Antibody substitutions against a Halobacteriales oxidoreductase-like protein

The antibody Fv covered a largely helical surface, bordered by a strand and loops, on a Gfo/Idh/MocA-like oxidoreductase C-terminal domain-containing protein from Halobacteriales. Charged side chains lay there among polar and hydrophobic ones. All structures and binding changes described here were predicted by computation, and none was observed experimentally.

Target sequence: MMDADDAPTAWEREVHETRTGTFVDHVHASGDVRVRVSPPTDASEGHAVAATLFPHTDLEETYDVRRVAARDRAERVARQFASLFDGVYGGPGGDRDGSRSLEDAVAYALERTRPSAAVDVDLPTREG

Starting design: VH: QITLKESGPTLVKPTQTLTLTCTFSGFSLSTDGVTPSWIRQPPGKALEWLASIFSSNKKRYNPSLKSRLTVTKDTSKNQVVLTMTNMDPVDTATYYCAREEYGASAYWGQGTLVTVSS VL: DIQMTQSPSSLSTSVGDRVTITCRASQDVDIFVAWYQQKPGKAPKLLIYDADTLWSGVASRFSGSGSGTDFTFTISSLQPEDVATYFCQQLKSLPLTFGQGTKLEIK

Numbering is sequential along each chain. Binder residues are marked VH or VL, and unmarked residues belong to the target. At the start, the VH loops reached from D104 to A118 and also met R66, while VL lay against R73, R76, Q80, S83 and R112.

VH G26R, in CDR-H1, was predicted to impair binding relative to the start. The glycine had no stable target contact, and the variant could not be placed reliably, so contacts did not explain the loss.

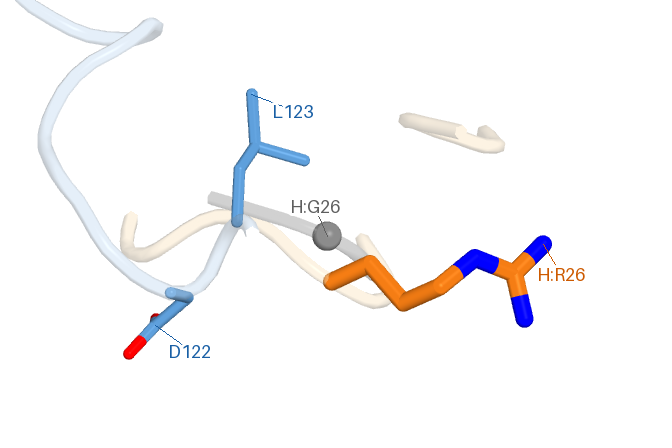
VH G26R is overlaid on the earlier pose near D122 and L123, with the old side chain gray, the new one orange and target residues blue. Dashes in these pictures mark polar contacts in a single prediction; the text goes by what most predictions agree on, which may be fewer bonds.

With VH T31S, also in CDR-H1, the modelled interface deteriorated. Threonine had rested against A117 and A118. Serine lacks its methyl group, which may have mattered beside two alanines, although the new pose was uncertain.

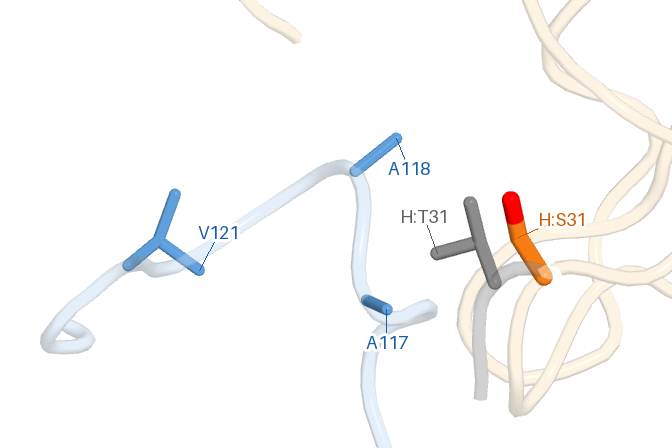
VH T31S is shown with target A117, A118 and V121.

VL I31Y, in CDR-L1, improved the modelled interface and was carried forward. Isoleucine had contacted R76, whereas tyrosine reached both R76 and Q80, and neighboring VL D30 gained a hydrogen bond to S83. The broad ring probably covered these long polar side chains better.

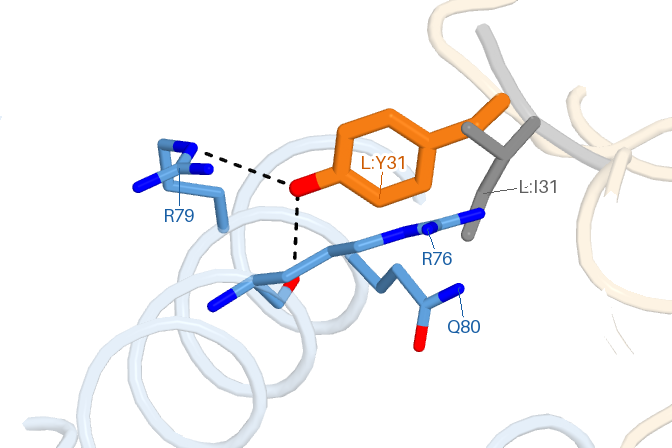
VL I31Y is shown with target R76, R79 and Q80.

VH Y102Q, in CDR-H3, was predicted to impair binding greatly compared with the best design so far. Tyrosine had lain against R66 and P115, and with glutamine no dependable pose emerged. The ring's packing seemed to matter in this background.

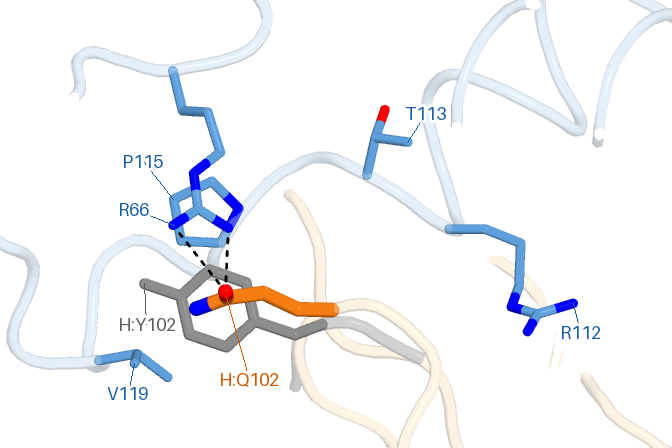
VH Y102Q appears beside target R66, R112 and P115.

The modelled interface deteriorated sharply with VL F32Y/D50L. In CDR-L1 the phenylalanine had contacted Q80 and L84, while in CDR-L2 the aspartate had formed a salt bridge with R66 and a backbone hydrogen bond to R76. An added hydroxyl near leucine or a lost charge could each have been costly, but the pose was uncertain and neither substitution was tried alone.

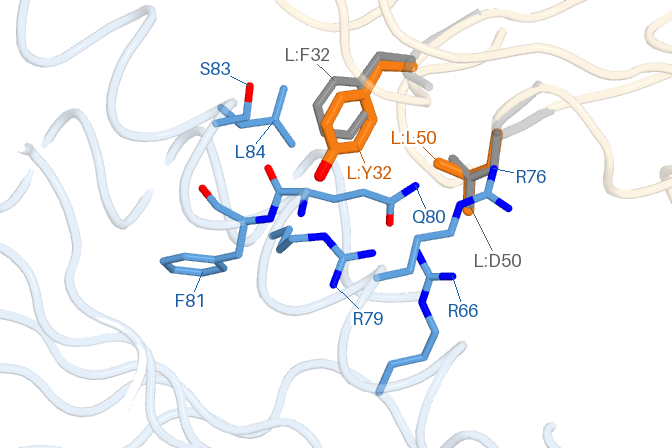
VL F32Y/D50L is overlaid on the earlier pose near target R66, R76, Q80 and L84.

VH D32H, in CDR-H1, was predicted to impair binding severely. The aspartate had made a backbone-to-backbone hydrogen bond with A117, and the variant had no reliable placement. Histidine has the same backbone groups, so that contact alone did not account for the result.

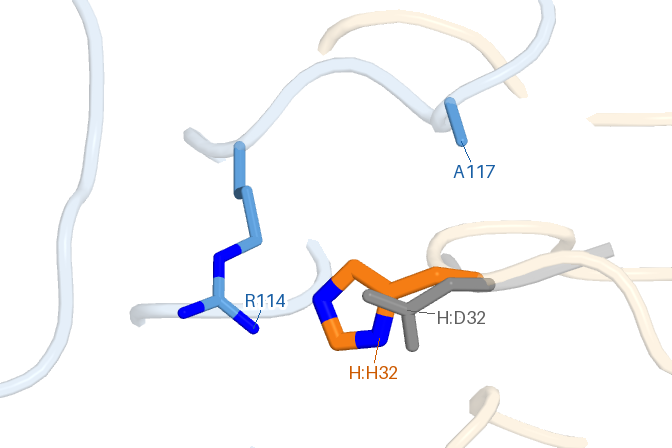
VH D32H is overlaid on the earlier pose near target R114 and A117.

VL K92R, in CDR-L3, caused a large deterioration of the modelled interface. Lysine had only grazed S83, L84 and Y108, and arginine left the pose unresolved. The charge was conserved, so the bulkier guanidinium group may have been hard to accommodate in this design.

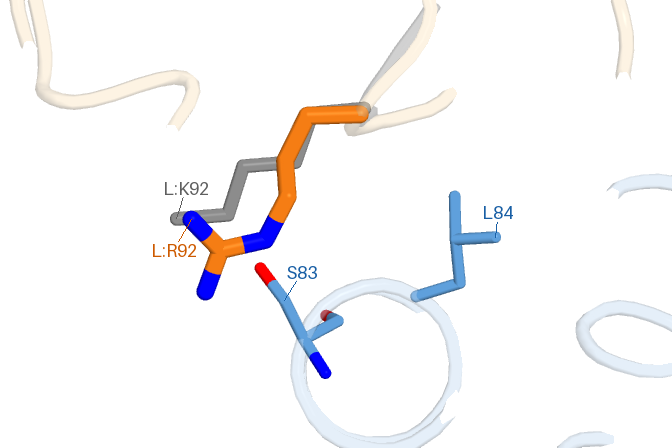
VL K92R is overlaid on the earlier pose near target S83 and L84.

VH F54Y, in CDR-H2, was predicted to improve binding and joined VL I31Y in the best design so far. Phenylalanine had contacted Y108 and E111, while tyrosine kept only E111. Elsewhere, VH R60 gained a salt bridge with E111 but approached the like charge of R112. Hydrogen bonds from VH T35 and VH S55 to E111 disappeared, as did the salt bridge from VH E100 to R112. This mixed exchange offered no simple reason for the gain.

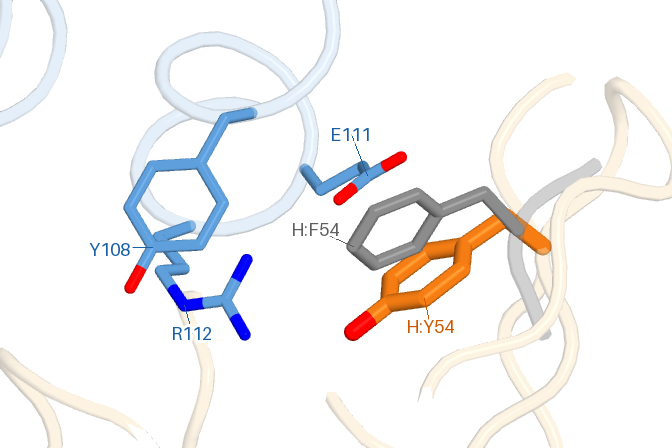
VH F54Y is shown with target Y108, E111 and R112.

Tried on this new background, VL K92R was again predicted to impair binding greatly. Lysine had by now formed a hydrogen bond to S83. Arginine bonded to that residue's backbone instead and kept its own backbone bond to Y108. The binder shifted, with VH R60 losing its salt bridge to E111 and VH T35 regaining its hydrogen bond, so the cost may have arisen far from the substitution.

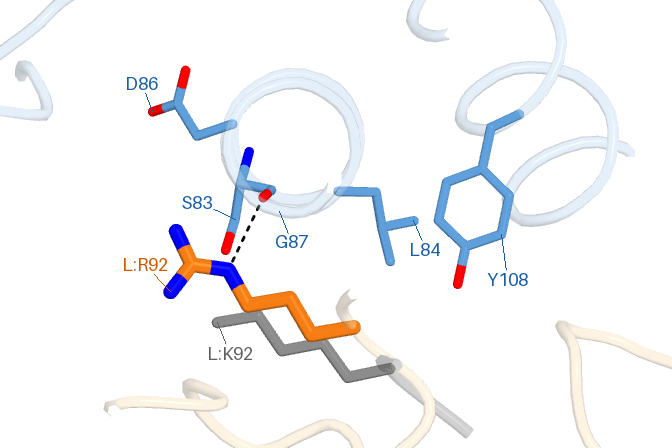
VL K92R appears beside target S83, G87 and Y108.

With VH G103N/Y107K, both in CDR-H3, the modelled interface deteriorated markedly. Glycine had made slight contact with E111 and R112, and tyrosine with V119. No trustworthy pose remained. Either residue may have supported the loop's shape, but their effects could not be separated.

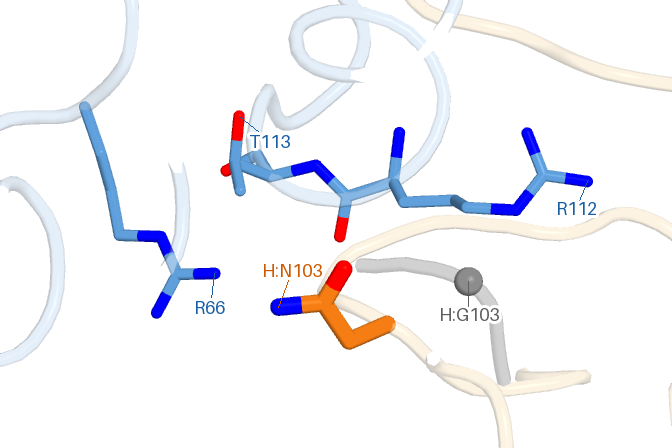
VH G103N is overlaid on the earlier pose near target R66, R112 and T113.

VH G33Y/Y102E was predicted to impair binding severely. In CDR-H1 the new tyrosine brushed P115 as well as S116, which glycine had already skimmed. In CDR-H3, glutamate replaced packing against R66 and P115 with a salt bridge to R66. The binder moved, gaining CDR-H2 hydrogen bonds to E111 but losing the CDR-H1 contacts with A117 and A118 and the VH R60 salt bridge to E111. The new charge pair apparently could not compensate.

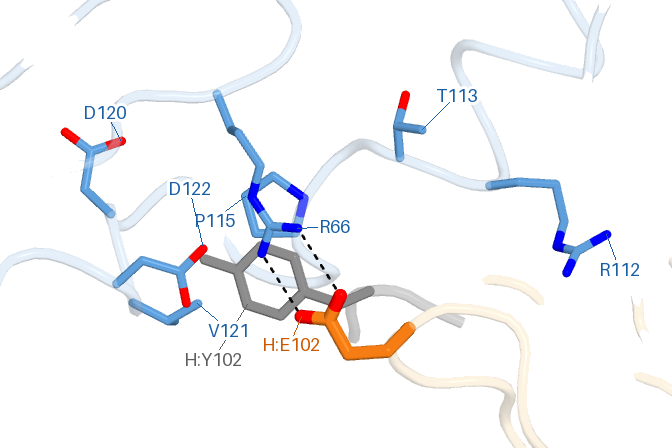
VH Y102E is shown with target R66, R112 and P115.

The modelled interface deteriorated with VH V34E, in CDR-H1. Valine had lightly touched S116 and A118, and glutamate lay just as loosely by S116 and A117. VL D50 gained a hydrogen bond to Q80, while VH K66 lost contact with R96. A charge without a partner was one plausible cost.

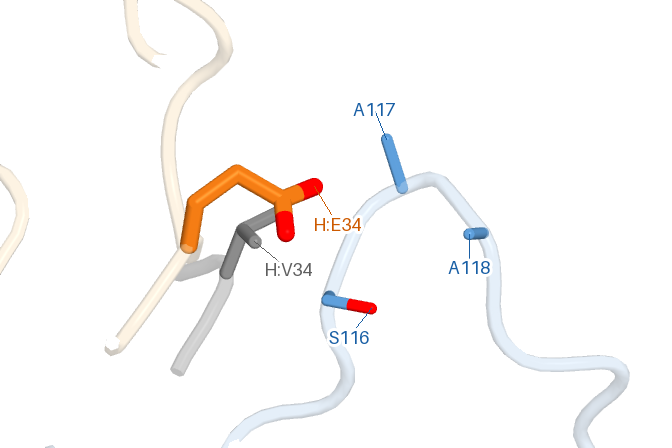
VH V34E appears beside target S116, A117 and A118.

VL D30E/D52N was predicted to impair binding greatly. The CDR-L1 aspartate had hydrogen-bonded to S83, and the CDR-L2 aspartate had formed salt bridges with R73 and R76. Lengthening the first or neutralizing the second could have disrupted these contacts, though the variant's placement was too uncertain to tell.

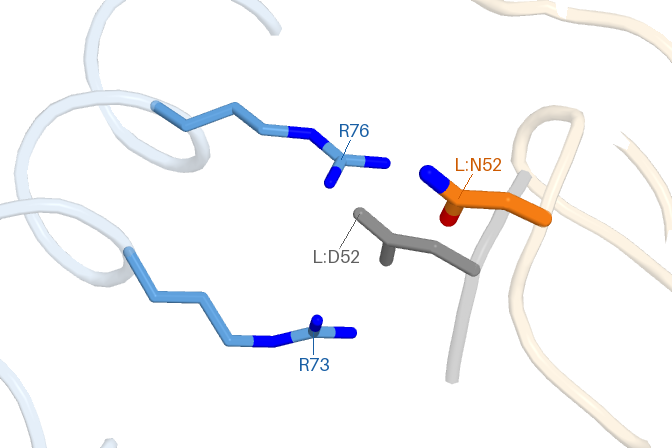
VL D52N is shown with target R73 and R76.

VH E101W/Y102V, in CDR-H3, made the modelled interface deteriorate steeply. Glutamate had hydrogen-bonded to the side chain and backbone of S116 and rested against V119, while tyrosine had contacted R66 and P115. The variant found no convincing pose, perhaps through loss of the carboxylate, the tyrosine ring or both.

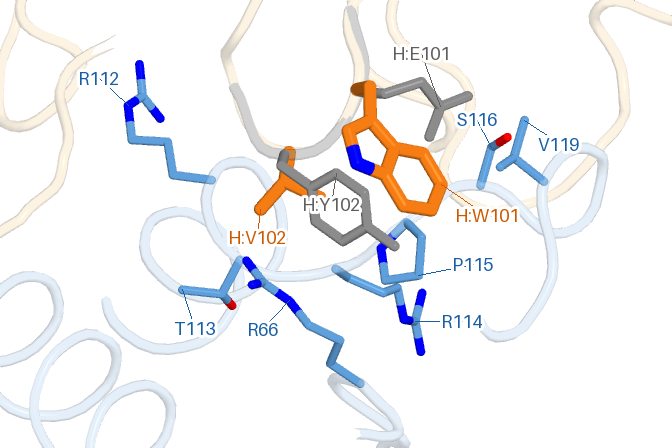
VH E101W/Y102V is overlaid on the earlier pose near target R66, P115, S116 and V119.

VH R60F, in CDR-H2, was predicted to improve binding and was kept. Arginine had formed salt bridges with D104 and E111 and contacted Y108, but sat close to positively charged R112. In a shifted pose, phenylalanine lay against R100, D104 and Y108. VH T35 engaged E111 and VH Y54 reached A107, while CDR-H3 lost contacts with P115 and the S116 backbone. Nonpolar packing and relief of repulsion together may have outweighed the lost salt bridges.

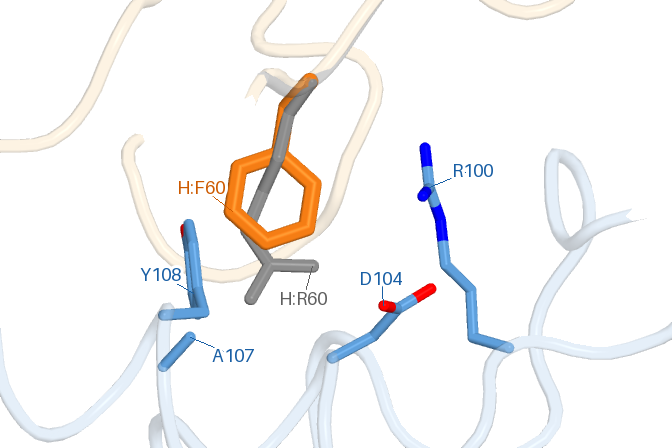
VH R60F is shown with target R100, D104, A107 and Y108, with the old binder overlaid on the new pose.

With VH F60Y, the modelled interface deteriorated sharply. Tyrosine lost the packing against R100 and D104 and kept only a glancing contact with Y108. CDR-H3 regained some contacts, but VH T35 and VH K58 lost packing against E111 and A107, respectively. A neutral ring was evidently not enough, and the hydroxyl probably fitted this site poorly.

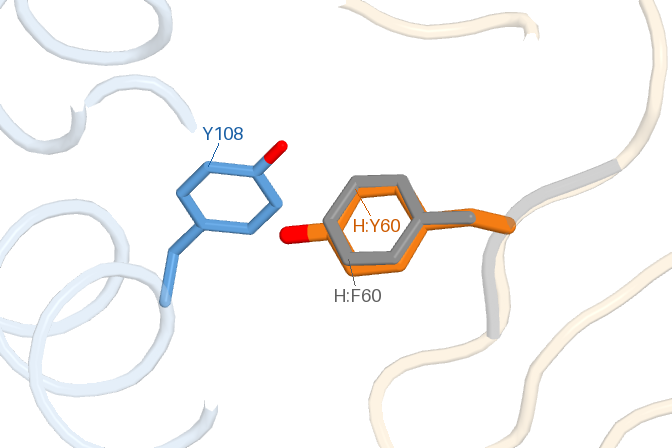
VH F60Y is shown with target Y108, with the old binder overlaid on the new pose.

VH Y102Q/VL K92R improved the modelled interface and was kept. The tyrosine had by then only skimmed R66, R112, P115 and V119, and glutamine made a hydrogen bond to R112 through its backbone. Lysine had rested against G87, whereas arginine bonded to both the side chain and backbone of S83 and retained the backbone bond to Y108. Each substitution alone had been predicted to impair binding greatly, but only before VH R60F. The shifted pose may have made the tyrosine dispensable and given arginine room, or the two substitutions may have needed each other.

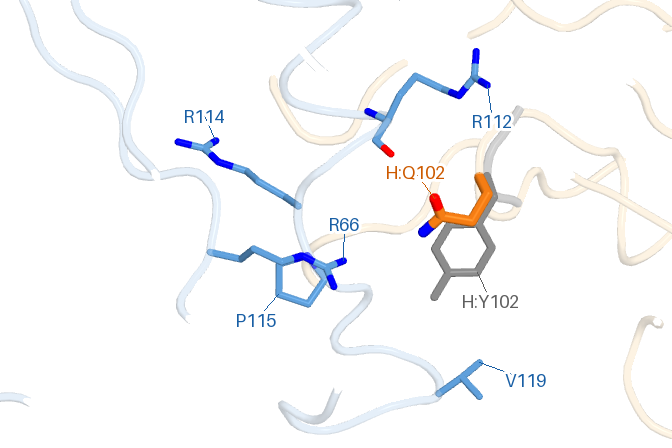
VH Y102Q is shown with target R66, R112, P115 and V119.

The best design overall carried VH F54Y/R60F/Y102Q and VL I31Y/K92R. It was predicted to bind far better than the start, and its interface was modelled with confidence.

Final design: VH: QITLKESGPTLVKPTQTLTLTCTFSGFSLSTDGVTPSWIRQPPGKALEWLASIYSSNKKFYNPSLKSRLTVTKDTSKNQVVLTMTNMDPVDTATYYCAREEQGASAYWGQGTLVTVSS VL: DIQMTQSPSSLSTSVGDRVTITCRASQDVDYFVAWYQQKPGKAPKLLIYDADTLWSGVASRFSGSGSGTDFTFTISSLQPEDVATYFCQQLRSLPLTFGQGTKLEIK

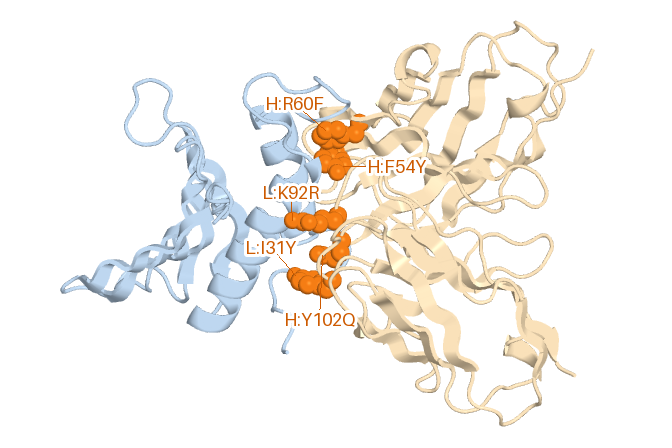
The whole final complex is shown with the target pale blue, the binder pale orange and the side chains that differ from the start as orange spheres.

The predictions favored a binder that held the target's helices with aromatic rings surrounded by polar contacts. Along D104 to R112, this meant tyrosine at VH 54 and phenylalanine at VH 60, with the hydroxyls of VH T35 and VH S55 bonding to E111 and VH K58 pairing with D104. Along Q80 to V88, it meant rings at VL 31 and VL 32, hydrogen bonds from VL D30 to S83 and from VL S93 to G87, and nonpolar VL L94 against V88 and Y108. The backbone of VL L91 bonded to Y108 and R112. Glutamine at VH 102 and arginine at VL 92 were favored only as a pair, with VH F60 present.

The predictions disfavored tyrosine at VH 60, every substitution tried in CDR-H1, and the paired substitutions that removed the acids at VL 50, VL 52 or VH 101, or the glycine at VH 103. They also suggested that an added salt bridge or a conservative exchange should be judged within the pose of the whole binder.